# Minibinder variants against proteophosphoglycan

The target is proteophosphoglycan from Alphaproteobacteria.

Target sequence: MNKAPFFINAQCEWYYKESKITRHSMVKLFSTILVRDDDDTYHLRTPVEDVLVEVKDVPYMITEMFVTNKKNLSYICFKTNVDFSLILGRKNPLWLEKKDSSKELIPYVLVKKGLIAKVSRSVYYQLVELLEVKKINNTLHNGLYSGKEFFVLDKPSSRHKYLSLD

Starting binder sequence: MTRREELRRAVEIFEKYADGNEEAEEIVGVLQELLSMPDNPEDEGIMEAYMVFYIRWFVSLMKRNIEPGELREVREILGV

The predicted pose of the binder on its target:
């Protein structure tokens, strides 16, 4: 396999042949054709092109959030660094991972099949302000409601539980 | 011809064939956005990669609809 000409670093910044891609519009346009295969390789793929992308952690960052209300329910909405919008829910679940080196907990969100976003520190602080308590099997848990769904935020999980979701 | 002029020519050709095909219209939109970006010498390599990705995609999708002379012109832009 040839050396990957694209690289996405731990801060979700894009590089082409070791030069940082500084124009947001170019990053957005390439992100629309990014896919992840079952062997954990990432590609920019069209019917006629397939180019390897090296990804340090995850390809996207959640940089904004807001709450919207519909029909008596509050929904948490996210926007990525490449302007994808999503609603926290069963199709786009949120979980925590423990960082090996620091033991810090970092939230992640499934953006679409195989593709994950890391939640920025600023958005994480905003999410903490929205924490609620729910009793599950006689145990109290801290988490987030979005619509009718509750997402536990008081224990770590792992991304492999989410990578195969449709 | 410069690479930007080649991109503009490819877009002019593709616009004539994209109407009515959602995927083709999306590809043309992407190429038009690329064409609208200001020149930046630091982006030359990435611009080339972007052109090749989307021009090849459009050709694979629409080659049977493109007039043979125009298709040859686009393939020359791709360097084949």

None of these binders has been made or tested; all structures and binding effects are computed predictions.

## Y50L

The Y50L variant is predicted to bind the target far more strongly than the starting design. In binder helix 3, Y50 rests against the target's helical residues L29 and F30. Leucine keeps both contacts and adds target M26, suggesting that it fits this hydrophobic patch better than the larger ring does. Elsewhere, binder R56 gains a hydrogen bond to the backbone of target V48, while binder E33 leaves target L29. Y50L is carried forward.

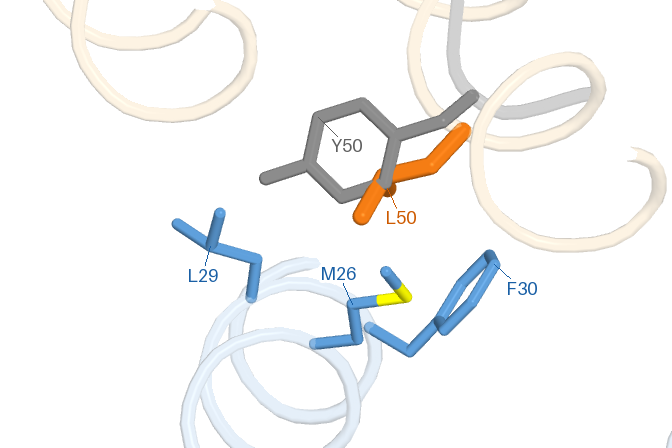
Y50L with target M26, L29 and F30, showing the old side chain in gray, the new one in orange and target residues in blue. Only one of the repeated predictions is pictured each time, with dashes for its possible hydrogen bonds; the discussion ignores those that don't recur across predictions.

## M37E

In the M37E variant, predicted binding is weaker than in the best design so far. M37, in a binder loop, lies against target R23, and glutamate turns that contact into a salt bridge. However, binder I46 loses target F30, and binder R56 loses its hydrogen bond to target V48. The new charge pair may not repay these losses, and methionine stays.

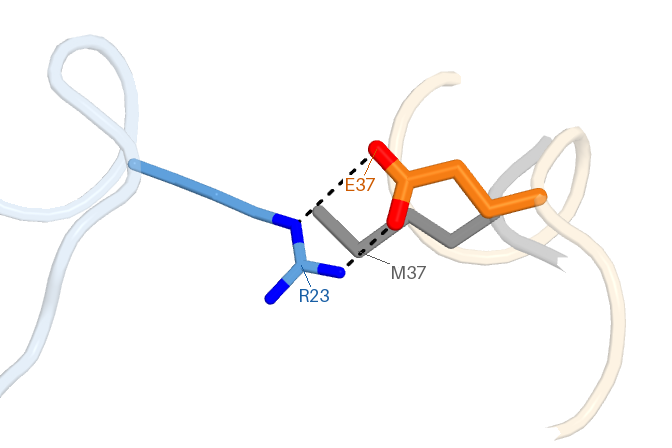
M37E beside target R23, with the old binder laid onto the new pose.

## L50S

The model suggests that L50S leaves affinity far lower than before. Of leucine's target partners, M26, L29 and F30, serine reaches only F30. Binder F53 also loses target V51, and binder R56 its backbone hydrogen bond. A small polar side chain probably leaves the hydrophobic patch poorly covered, and L50 is kept.

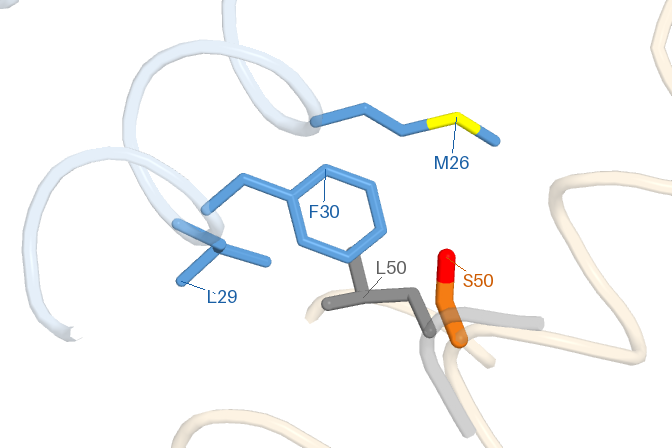
L50S with target M26, L29 and F30.

## F53K

The computed verdict on F53K is greatly reduced binding. From binder helix 3, F53 nestles among target I33, L44, E49 and V51. The lysine variant cannot be placed reliably, so its contacts are unknown. A likely cause is the cost of putting a charge into mostly nonpolar surroundings. The mutation is dropped.

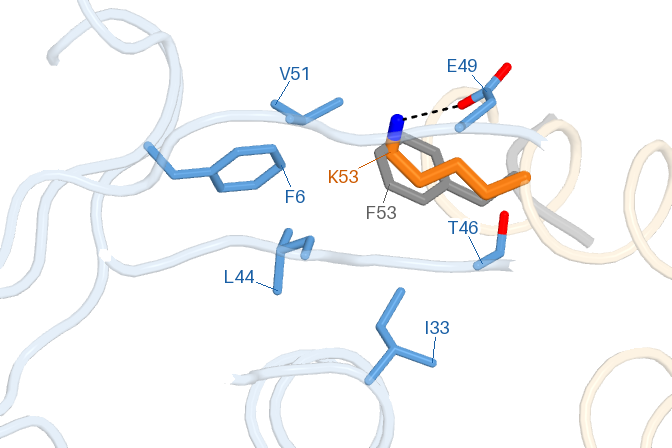
F53K with target F6, I33, L44, T46, E49 and V51.

## R56K

With R56K, the binder is expected to bind about as strongly as the best design so far. Both side chains at this helix 3 position touch target E49 and form a salt bridge with it, but lysine lacks the hydrogen bond to the backbone of target V48. Elsewhere, binder F53 gains target F6, binder Y54 hydrogen-bonds to target T32, and binder M37 loses target R23. Either the charge is what matters most or these shifts cancel out. R56 is retained.

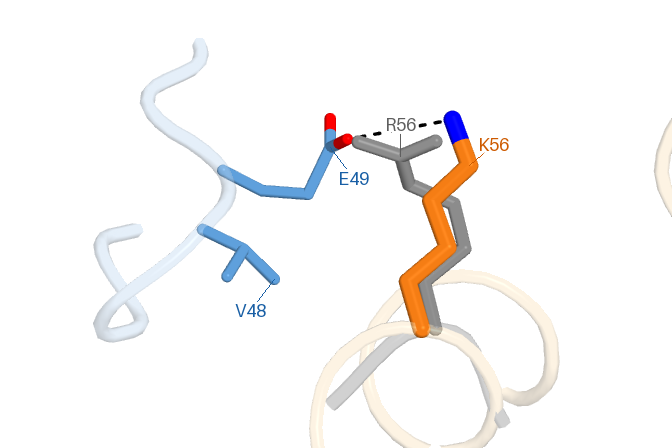
R56K with target V48 and E49.

## M37V

It seems from the prediction that the M37V variant binds far less strongly than the best design so far. Valine touches target R23 as methionine does, so the contacts do not explain the drop. Since glutamate also does worse, this loop position may prefer a long, flexible, nonpolar side chain. M37 stays.

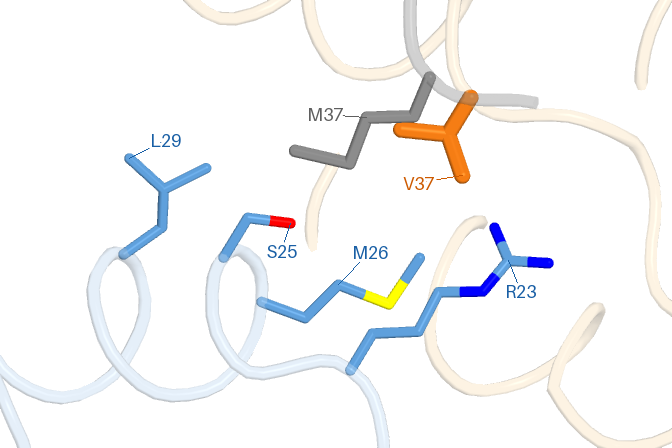
M37V with target R23, S25, M26 and L29.

## W57F

In the W57F variant, the modelled hold on the target is much weaker than in the best design so far. Both rings reach from binder helix 3 to target T46 and P47. The variant even adds hydrogen bonds from binder Y54 to target T32 and the backbone of target L29, plus a contact between binder S60 and target V48. These contacts do not account for the loss, though tryptophan's broader ring may bury more surface. W57 is kept.

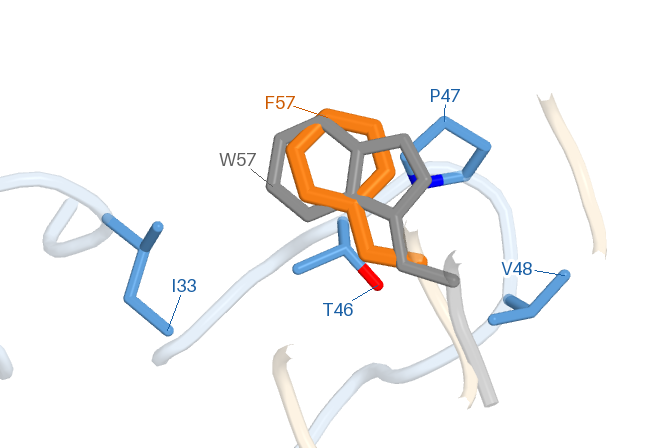
W57F with target I33, T46, P47 and V48.

## I46L

The model suggests that I46L lowers affinity. In binder helix 3, I46 meets target Y16, I21, M26 and F30, whereas leucine meets only Y16. Binder M47 also loses target M26, although binder W57 gains target I33. Leucine and isoleucine are isomers, so shape is a likelier cause than size. The mutation is not kept.

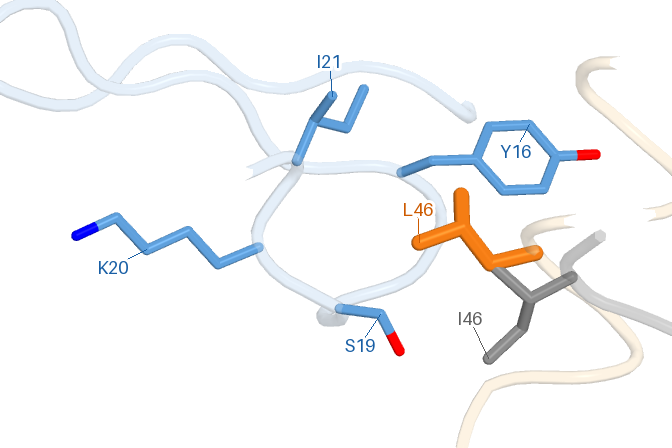
I46L with target Y16, S19, K20 and I21, with the old binder laid onto the new pose.

## V30M

The predicted verdict on V30M is reduced binding. Valine and methionine both reach from binder helix 2 to target L29. In the variant, binder Y54 also touches target I33 and hydrogen-bonds to target T32 and the L29 backbone. Nothing here explains the decline, but a longer side chain may cost more to hold in place. V30 remains.

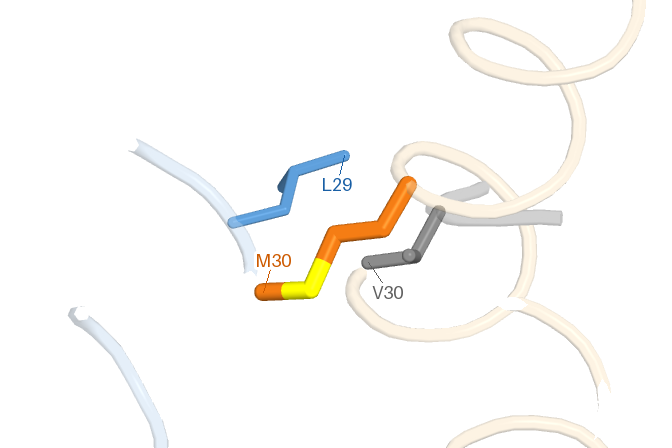
V30M beside target L29.

## W57K

With W57K, the binder is predicted to bind far more weakly than the best design so far. Tryptophan lies against target T46 and P47, while the lysine variant yields no trustworthy arrangement to compare. Together with W57F, this suggests that the site needs a large, flat ring, which a slender charged chain cannot replace. Tryptophan stays.

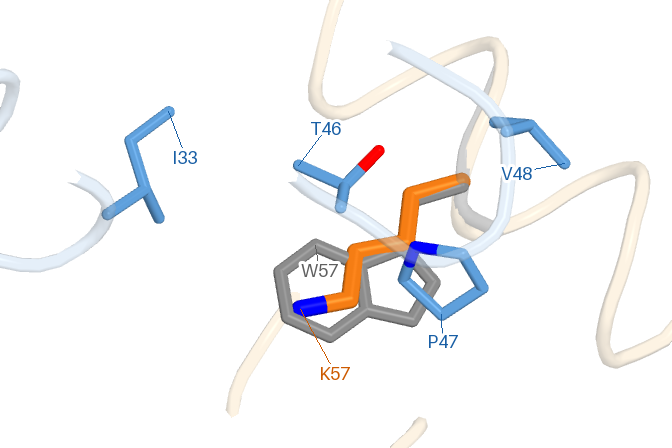
W57K with target I33, T46, P47 and V48, with the variant laid onto the earlier design's pose.

## D43E

The D43E variant appears in the model to bind less strongly than the best design so far. D43, in a binder loop, forms a salt bridge with target R23 and touches target M26. Glutamate keeps the bridge, leans on R23 and hydrogen-bonds to both the side chain and backbone of target T22. However, both it and binder L50 lose contact with M26. That packing may be worth more than the added hydrogen bonds, which compete with water. D43 is retained.

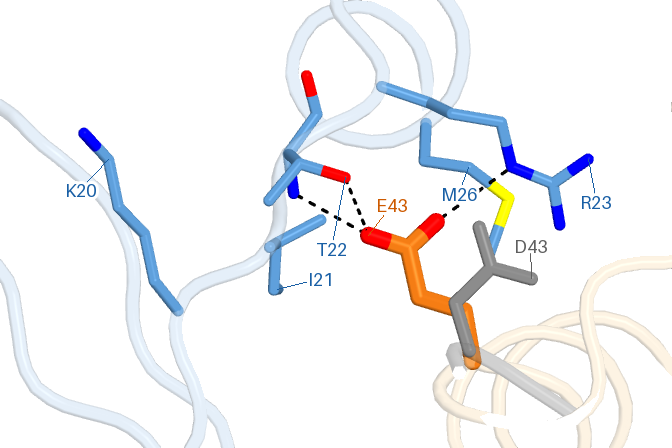
D43E with target K20, I21, T22, R23 and M26.

## D39P

In the D39P variant, predicted binding is stronger than in the best design so far. Neither residue at this binder loop position makes a lasting contact with the target, and binder M37 loses target R23, so the contacts leave the gain unexplained. Proline restricts the backbone and may hold the loop in a shape suited to binding. D39P is carried forward alongside Y50L.

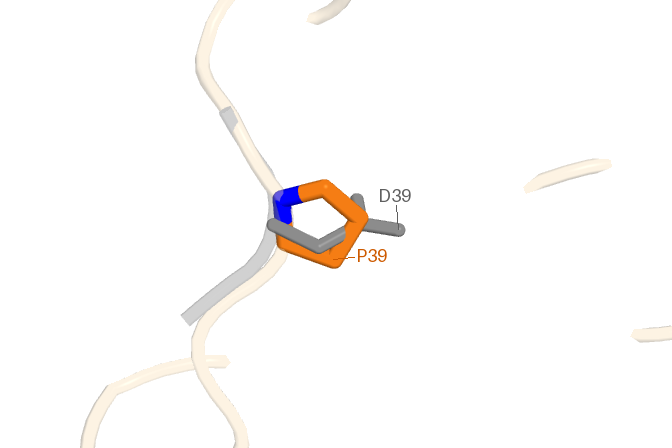
D39P, with no target residue close enough to be drawn.

## I46D

The model suggests that I46D leaves affinity lower than before. Aspartate keeps target I21 but gives up target Y16, M26 and F30, and binder R56 stops resting against target V48. A carboxylate is probably costly to strip of water among such nonpolar neighbours. The mutation is dropped.

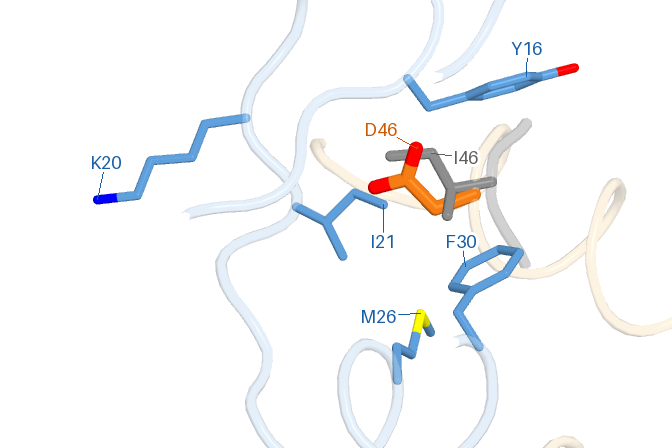
I46D with target Y16, K20, I21, M26 and F30.

## I46A

The computed verdict on I46A is improved binding. Despite its size, alanine retains target Y16, I21 and F30, losing only M26. Binder D43 gains target I21 and a hydrogen bond to the backbone of target T22, and binder E33 regains target L29. Meanwhile, binder L50 loses target M26 and binder F53 loses target I33.

A methyl group may let this part of the binder settle more comfortably, without leucine's awkward shape or aspartate's charge. I46A joins Y50L and D39P.

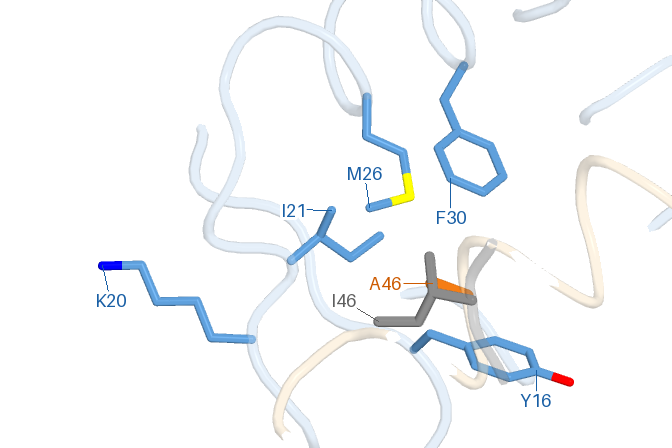
I46A with target Y16, K20, I21, M26 and F30.

## L50V

With L50V, the binder is expected to bind more weakly than the best design so far. Leucine now touches target L29 and F30, while valine reaches only F30, although binder Y54 gains target I33. Valine is nonpolar but probably too short. With tyrosine and serine also behind leucine, the position appears to favor a medium-length aliphatic chain. L50 stays.

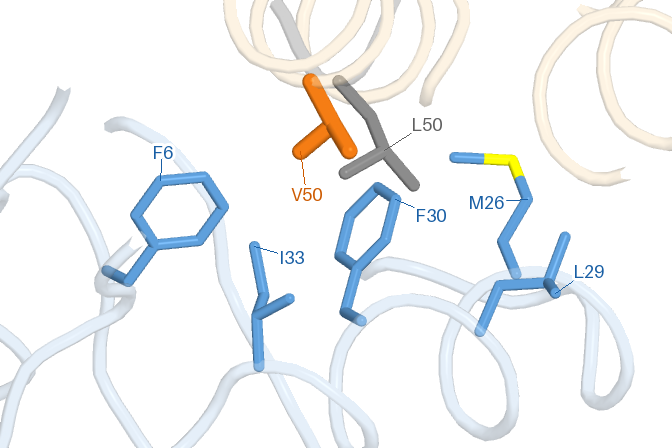
L50V with target F6, M26, L29, F30 and I33.

## The final design

The best design overall carries D39P, I46A and Y50L. It is predicted to bind far more strongly than the starting design, and its interface is modelled with confidence.

Final binder sequence: MTRREELRRAVEIFEKYADGNEEAEEIVGVLQELLSMPPNPEDEGAMEALMVFYIRWFVSLMKRNIEPGELREVREILGV

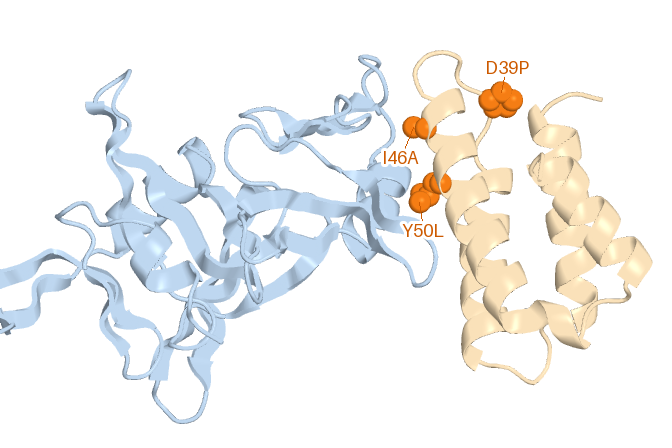
The whole final complex, with the target in pale blue, the binder in pale orange and the side chains that differ from the start as orange spheres.

## What this target wants from a binder

The predictions favor a well-fitted nonpolar face on binder helix 3. Alanine does best at position 46, against target Y16, I21 and F30, and leucine at 50, against target L29 and F30. Binder F53 covers target F6, L44, E49 and V51, while W57 covers target T46 and P47, where even phenylalanine is a poor substitute.

Around this face, they favor a positive charge at binder 56, either arginine or lysine, opposite target E49, and aspartate over glutamate at binder 43, opposite target R23. They also prefer methionine at binder 37, which ends up against target S25 and M26, valine at binder 30, beside target L29, and proline at binder 39, which makes no steady contact.

The changes to avoid in the binder are lysine at 53 or 57, acidic residues at 37 or 46, valine at 37, leucine at 46, methionine at 30, and short or bulky side chains at 50. Several variants gain hydrogen bonds or a salt bridge yet lose predicted affinity, so a new polar contact is not enough reason to disturb the nonpolar fit.